The target was a winged helix-turn-helix domain-containing protein from Pseudomonas: MPHPQIRSLSPQCELILYHLRKGHTITQRSALMDFGIAALPRRIADLKEFGHEIESIREENKFTGQRYVRYRLVQQKKTA

The starting binder was this nanobody, numbered sequentially along its chain: QVQLVESVGGLVQPGDSLRLSCAASGPTSRIVVMAWFRQVPGKEREFVSHIAKTGIIVYADSVEGRFTISRDSAKRTVYLQMNTLAPEDTAAYYCAAYVRVISGGGEQEVDRSWGQGTLVTVSS

Predicted structure:
Amino acid sequence: MPHPQIRSLSPQCELILYHLRKGHTITQRSALMDFGIAALPRRIADLKEFGHEIESIREENKFTGQRYVRYRLVQQKKTA
Amino acid sequence: QVQLVESVGGLVQPGDSLRLSCAASGPTSRIVVMAWFRQVPGKEREFVSHIAKTGIIVYADSVEGRFTISRDSAKRTVYLQMNTLAPEDTAAYYCAAYVRVISGGGEQEVDRSWGQGTLVTVSS
């Protein structure tokens, strides 16, 4: 099996990663609206396969009852 | 097939400013993000900034606070205002467009088109 970091990221994954690295989060709706990404969960799985640690946060819109997932990159600060 | 044309770059002194532009042509209604990358010879192309058509902007840490990305009202031209230039900013700068496409399986995807690149040299 190829090492995860040998494969290059797709353009969709690049857009998501740059966005998440700046501390932003993303949902399926915002991914579609902002980046034209229709299959966010699949792209998140791709990013995890590349070695990125991404947290899934289950949320609910209390007015509509719609449940959805918000994704966040787990950011680590290393000390010397 | 979106085509991208960058403005002419330049040779400048440390501390100077320079503004790059990139004009998109072709099926531009499918563009979702326009971006800038740069490449120093012998190194991988690195992300500089992008702007989504919805207005979301991201900068690389190395340029945040010095560079500003913007676009015209028609969202077919993207600009990069580069202030406080330093020798480490010397690179070929590339415009990119992220474009919605339909894959062979009917699934909506995003592809990326590149400009030809333009050289910015900041003298040491």

The site was mostly helical. One stretch of the target offered hydrophobic surface at P11, L15 and Y18, amid the polar Q12, E14, H19 and K22, while another contributed D34, F35 and the loop residue G36. The nanobody met them with all three CDRs and part of its framework.

Every structure and outcome here was computed, so statements about binding describe predicted interface quality, untested by experiment. Each candidate was made from the best design so far, the working design, and compared with it.

## Candidate 1

Y59F/R100F/Q108M was predicted to diminish binding. In CDR3, R100 had rested against the target's G36, whereas phenylalanine only grazed it. M108 settled onto the target's A38, and position 59 in CDR2 stayed marginal. The looser fit at G36 may have outweighed the new contact, and the starting design stayed.

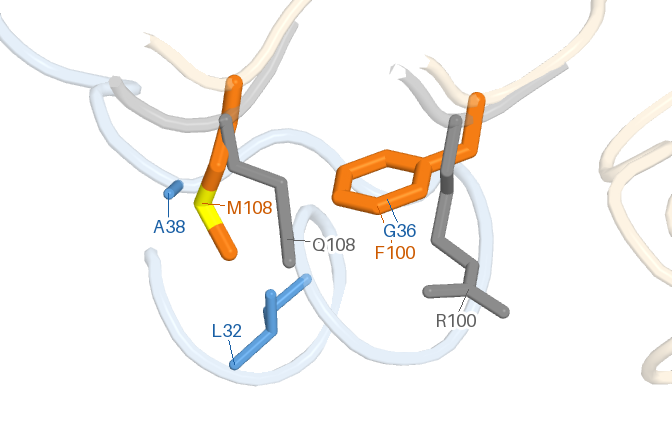
Q108M and R100F near the target's L32, G36 and A38, with old side chains gray, new ones orange and target residues blue. Each close-up shows one of several predicted models, with close polar atoms joined by dashes; the description keeps to bonds found in a majority of the models.

## Candidate 2

Y98M/E109Q/D111S, all in CDR3, was expected to reduce affinity sharply. Y98 had covered the target's P11 and L15 while hydrogen bonding to E14. Methionine, with neither ring nor hydroxyl, kept no lasting contact. The other two positions had been peripheral, making tyrosine the likeliest loss.

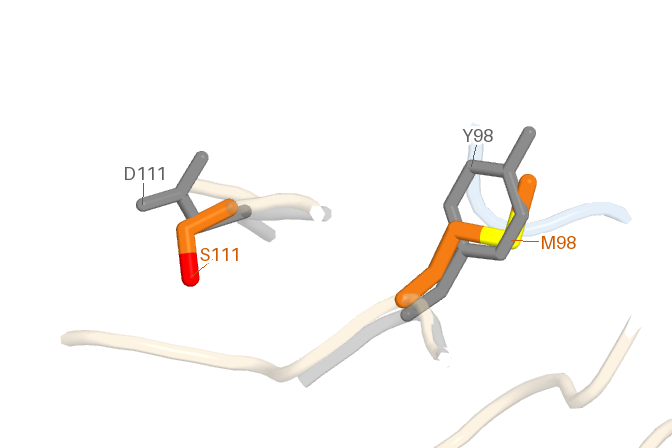
Y98M and D111S, with the old binder laid onto the new pose and no target residue close enough to draw.

## Candidate 3

With Y98N/R112G, predicted binding fell steeply, and no reliable complex emerged. Like Y98, the binder's R112 in CDR3 had lain against the target's P11 and engaged E14, in its case through a salt bridge. Removing both partners of that glutamate plausibly left the loop unanchored.

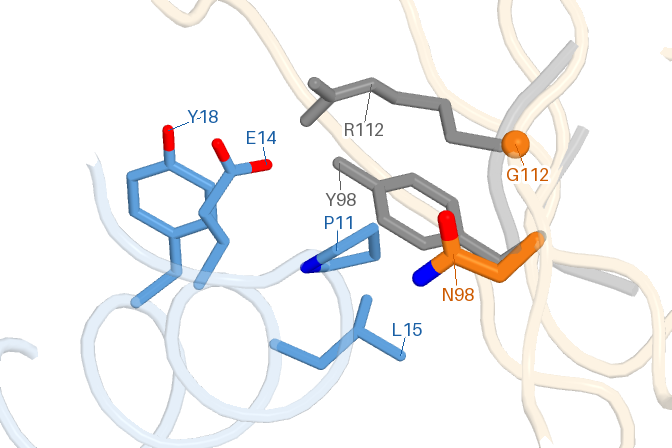
Y98N and R112G laid onto the earlier pose, beside the target's P11, E14, L15 and Y18.

## Candidate 4

V33I/I56V/R100L was also predicted to diminish binding greatly, leaving the nanobody's placement uncertain. V33 in CDR1 had nestled against the target's L15 and F35, I56 in CDR2 against H19 and D34, and R100 against G36. An extra carbon at 33 may have crowded a snug spot, though the three mutations could not be separated.

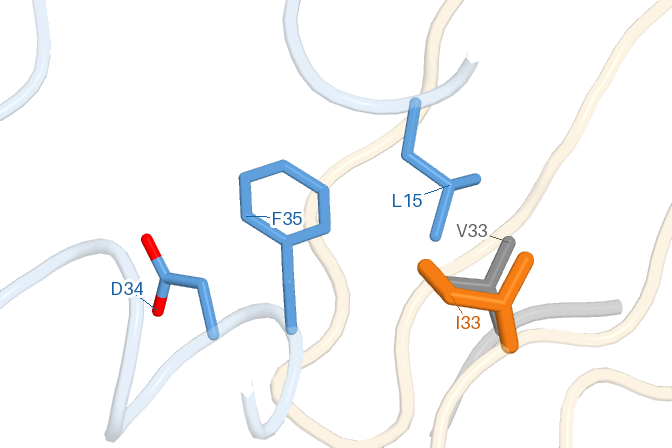
V33I beside the target's L15, D34 and F35.

## Candidate 5

A large drop in expected affinity followed V33L/T54L/R112G, again without a trustworthy structure. Leucine enlarged position 33, and at 54 in CDR2 it removed the hydroxyl of a threonine that had hydrogen bonded to the target's D34. Glycine could not pair with the target's E14. Any of these might have mattered.

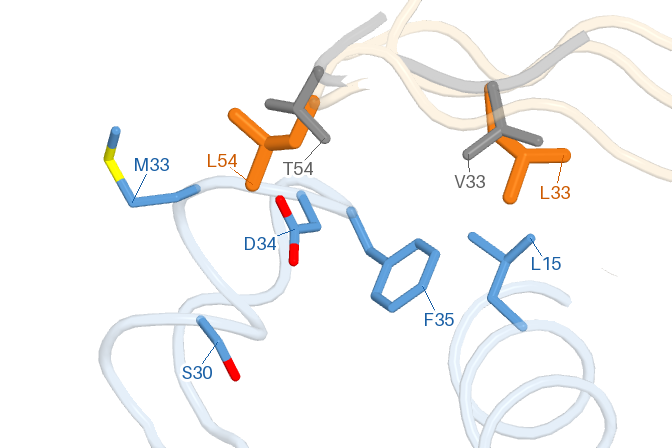
V33L and T54L laid onto the earlier pose, near the target's L15, M33, D34 and F35.

## Candidate 6

H50N/E107Y/R112S was expected to reduce affinity severely, and it could not be placed with confidence. H50 in CDR2 had leaned on the target's Y18, while E107 and R112 in CDR3 had paired with the target's R42 and E14. Giving up a ring and both charges was probably too much.

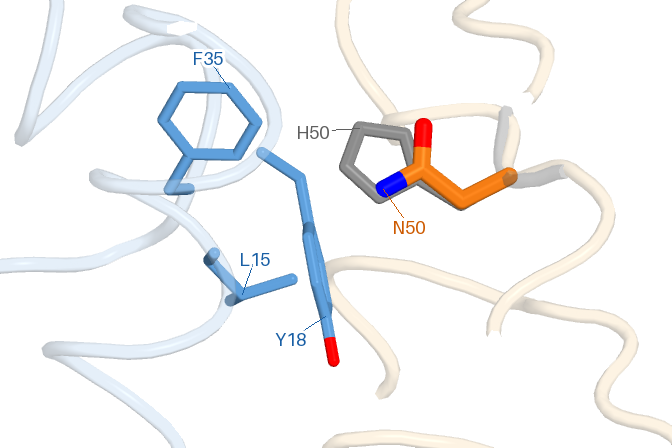
H50N laid onto the earlier pose, near the target's L15, Y18 and F35.

## Candidate 7

V33S/Y98W/Q108N was predicted to diminish binding. Tryptophan still covered the target's P11 and L15 but lost the hydrogen bond to E14. S33 only brushed the target's F35, and N108 drifted out of contact. The nanobody also repositioned, its framework F37 leaving the target's Y18. Aromatic bulk at 98 seemed insufficient to preserve the fit.

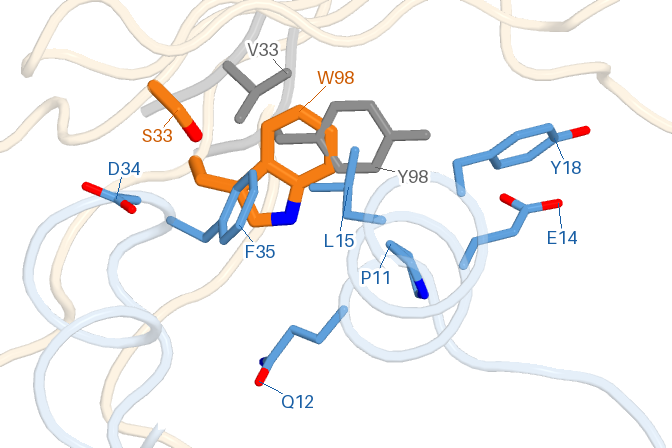
Y98W and V33S among the target's P11, E14, L15 and F35.

## Candidate 8

Expected affinity declined with I56S/V110I/R112V. In CDR3, I110 added the target's P11 to its contact with Q12, and V112 kept P11 but lost the salt bridge to E14. The small S56 left the target's H19 and scarcely reached D34. Extra hydrophobic contact apparently did not repay those losses.

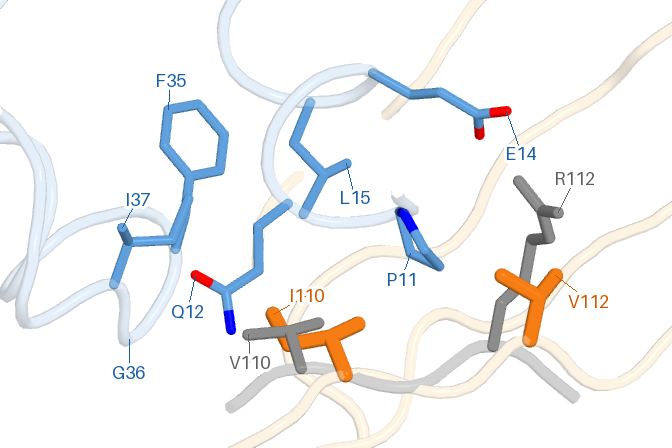
V110I and R112V near the target's P11, Q12, E14 and L15.

## Candidate 9

I56K/D111W/R112H was predicted to diminish binding drastically, with no dependable arrangement of the two proteins. Lysine might have suited the target's D34, but histidine is shorter than arginine and mostly neutral, making it a poor substitute opposite the target's E14. Tryptophan also added bulk beside the target's P11. The starting design still stood.

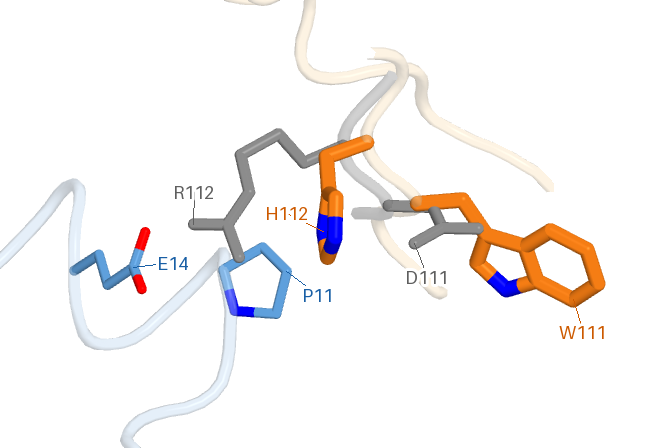
R112H and D111W laid onto the earlier pose, next to the target's P11 and E14.

## Candidate 10

Y59A/E109D was predicted to boost binding, and it became the working design. Both original residues had made only glancing contacts. Now the backbone of A59 hydrogen bonded to the target's K22, and D109 hydrogen bonded to the target's Q12. Smaller side chains may have let these polar groups line up, though neither mutation was tried alone.

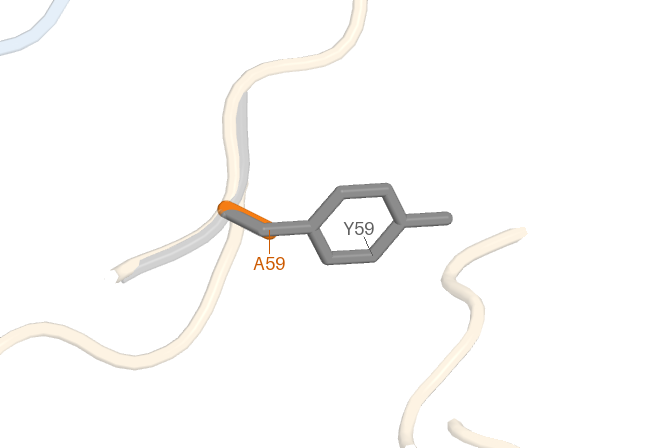
Y59A, with no target residue close enough to draw.

## Candidate 11

H50W/I56Y/V110E was expected to reduce affinity substantially and was dropped. Both new rings reached the target's H19 and F35, and Y56 hydrogen bonded to H19. But position 50 left the target's Y18, position 56 left D34, and E110 lost Q12, as did the hydrogen bond from the binder's D109. The new contacts seemed to displace more useful ones.

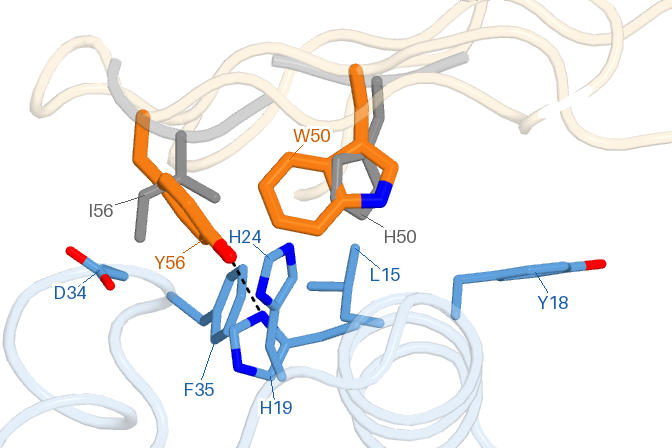
I56Y and H50W near the target's Y18, H19, D34 and F35.

## Candidate 12

For V32I/R112Q, the prediction was greatly diminished binding. V32 in CDR1 had sat firmly against the target's F35, which isoleucine merely skimmed. Q112 retained the target's P11 and even hydrogen bonded to E14, but without a positive charge. A neutral bond may not have replaced the salt bridge, although the looser CDR1 could also have contributed.

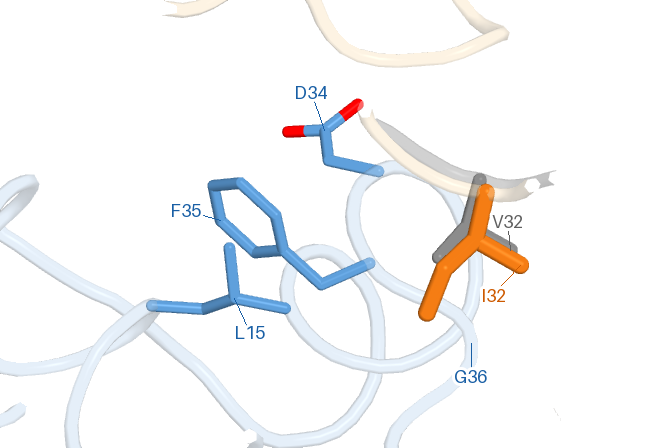
V32I near the target's L15, D34, F35 and G36.

## Candidate 13

I56R/V58I/V110L was expected to enhance affinity, and all three mutations were carried forward. R56 preserved contact with the target's H19 and D34 and added a salt bridge to D34, as suits a long side chain with a charged tip. I58 in CDR2 spread from the target's Y18 and K22 onto H19, while L110 held Q12. These gains apparently outweighed losing the binder's D109 hydrogen bond and R112's contact with the target's P11.

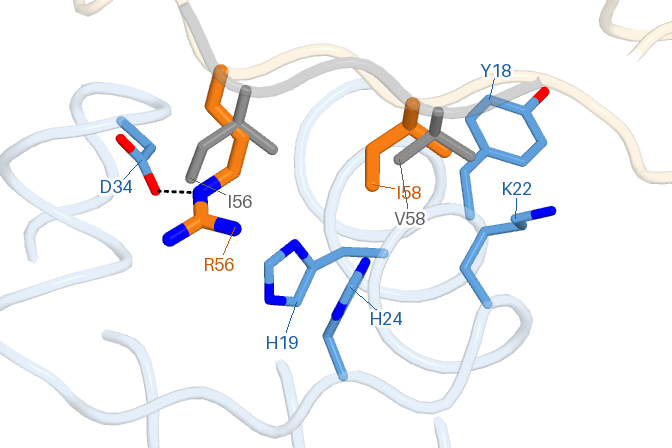
V58I and I56R beside the target's Y18, H19, K22 and D34.

## Candidate 14

K53R/R100L/Q108V was predicted to boost binding further and became the working design. In CDR2, lysine had hardly reached the target's D34, whereas R53 hydrogen bonded to the target backbone at L32 and M33, a natural job for arginine's several donors. Its neighbours A52 and T54 gained the target's F35 and M33, respectively.

R100 had by then lost steady contact, and leucine restored the fit against the target's G36, while V108 stayed marginal. R100L had also appeared in candidate 4, so that setback probably owed more to its companions or its background.

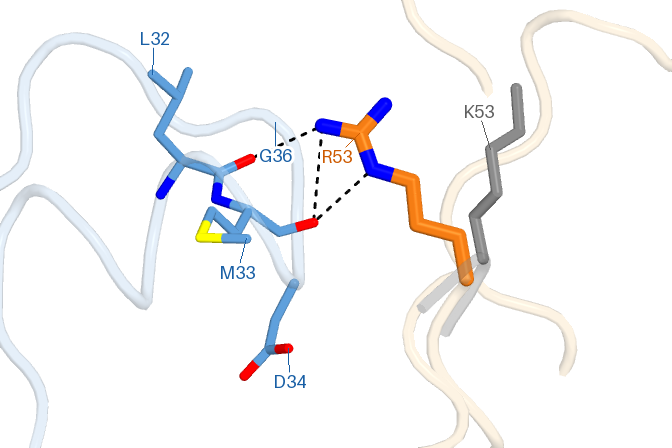
K53R next to the target's L32, M33, D34 and G36.

## Candidate 15

T54I/L110I was expected to reduce affinity and was not kept. I54 lost threonine's hydrogen bond to the target's D34 and its contact with M33, while the neighbouring A52 and R53 also lost contacts. I110 gained the target's P11, and the binder's D109 bonded to Q12 again, but the loosening of CDR2 seemed to count for more.

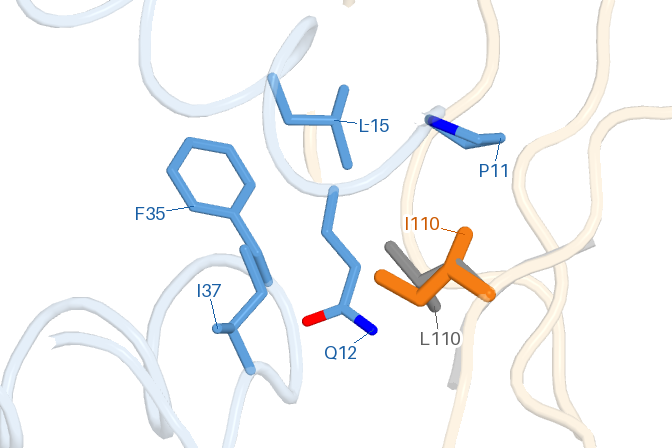
L110I near the target's P11, Q12, L15 and F35.

## Candidate 16

Predicted binding diminished with A52S/V108F/D109R, so these too were set aside. S52 kept alanine's contacts with the target's D34 and F35, and position 109 remained peripheral. F108 gained the target's L32 and A38, plus a backbone hydrogen bond to Q12. Only the binder's T54 lost ground, leaving the target's M33, so the contacts did not readily explain the result.

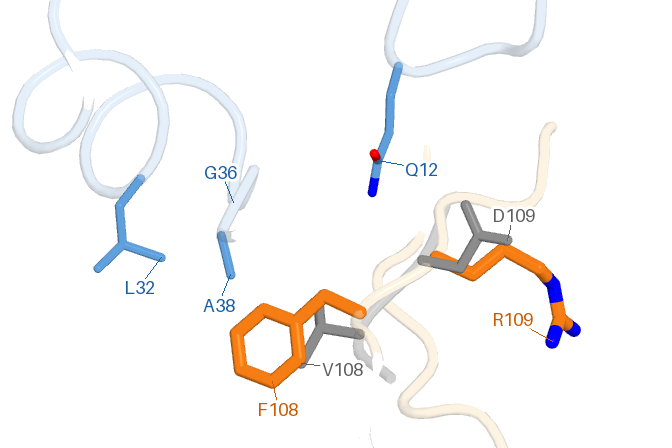
V108F and D109R near the target's Q12, L32, G36 and A38.

## Candidate 17

Y98V/L110E was expected to reduce affinity heavily and was discarded. V98 abandoned the target's P11, E14 and L15 for G36, while E110 hydrogen bonded to the target's Q12 and the backbone of A38. The whole nanobody moved, with V32, V33 and F37 losing the target's F35, L15 and Y18, respectively. Tyrosine had probably helped hold the original orientation.

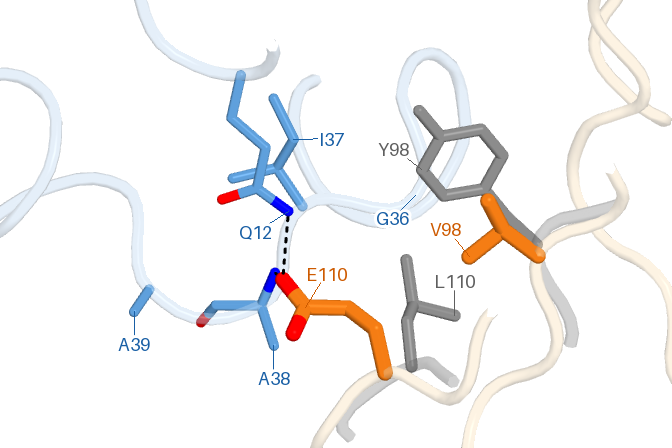
L110E and Y98V near the target's Q12, G36 and A38, with the old binder laid onto the new pose.

## Candidate 18

Y98F/D109N/R112I brought a steep fall in predicted binding and yielded no credible complex. Phenylalanine kept the ring but lacked the hydroxyl, and isoleucine lacked the charge. As in candidate 3, both partners of the target's E14 were disabled together, a likelier cause than the peripheral change at 109.

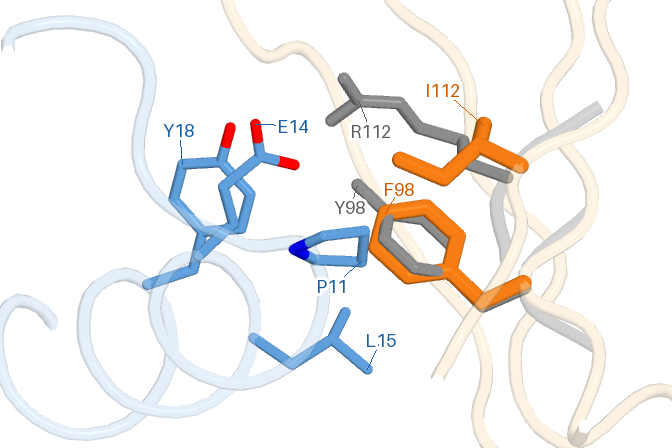
Y98F and R112I laid onto the earlier pose, beside the target's P11, E14, L15 and Y18.

## Candidate 19

V33W/V108L/L110Y was predicted to diminish binding profoundly, with the binding mode unresolved. Tryptophan put a large ring where valine had fitted against the target's L15 and F35, and tyrosine added bulk opposite the target's Q12. Crowding was a reasonable suspicion, and the working design stayed.

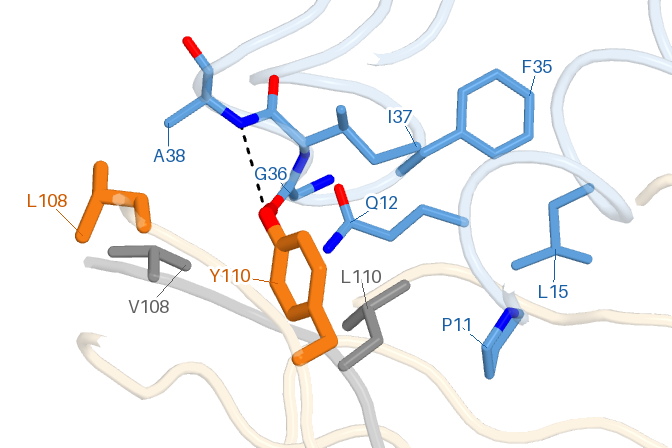
L110Y and V108L near the target's P11, Q12, G36 and A38.

## The resulting design

The best design was candidate 14, carrying K53R/I56R/V58I/Y59A/R100L/Q108V/E109D/V110L. It had a confidently modelled interface and was expected to bind far better than the start.

Its sequence was: QVQLVESVGGLVQPGDSLRLSCAASGPTSRIVVMAWFRQVPGKEREFVSHIARTGRIIAADSVEGRFTISRDSAKRTVYLQMNTLAPEDTAAYYCAAYVLVISGGGEVDLDRSWGQGTLVTVSS

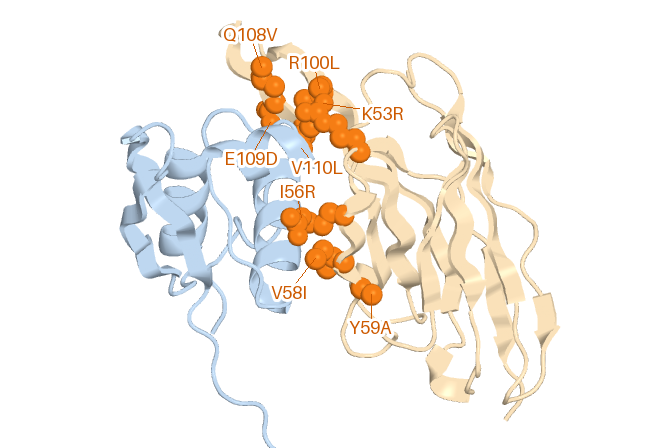
The whole final complex, with the target pale blue, the binder pale orange and side chains that differ from the start as orange spheres.

So what did this target want? Because mutations came in groups, these preferences were inferences. The predictions favored tyrosine at binder position 98, covering the target's P11 and L15 and bonding to E14, with arginine at 112 supplying the opposite charge. Every candidate that replaced either fared worse. They also favored compact valines at 32 and 33 against the target's F35 and L15 patch, and the binder's F37, F47 and H50 around the target's Y18.

In CDR2, the predictions favored hydrogen bond donors facing the target's L32 to D34: R53 for the backbone, and T54 and R56 for the aspartate, with a small A52 alongside. The target's K22 was served by the binder's I58, the backbone of A59 and the acidic framework residues D61 and E64. Leucines at 100 and 110 fitted against the target's G36 and Q12.

The changes to avoid were resizing the CDR1 valines, making position 54 purely hydrophobic, putting glutamate at 110 and, above all, giving up either partner of the target's E14. New contacts elsewhere did not make up for losing those anchors in the predictions.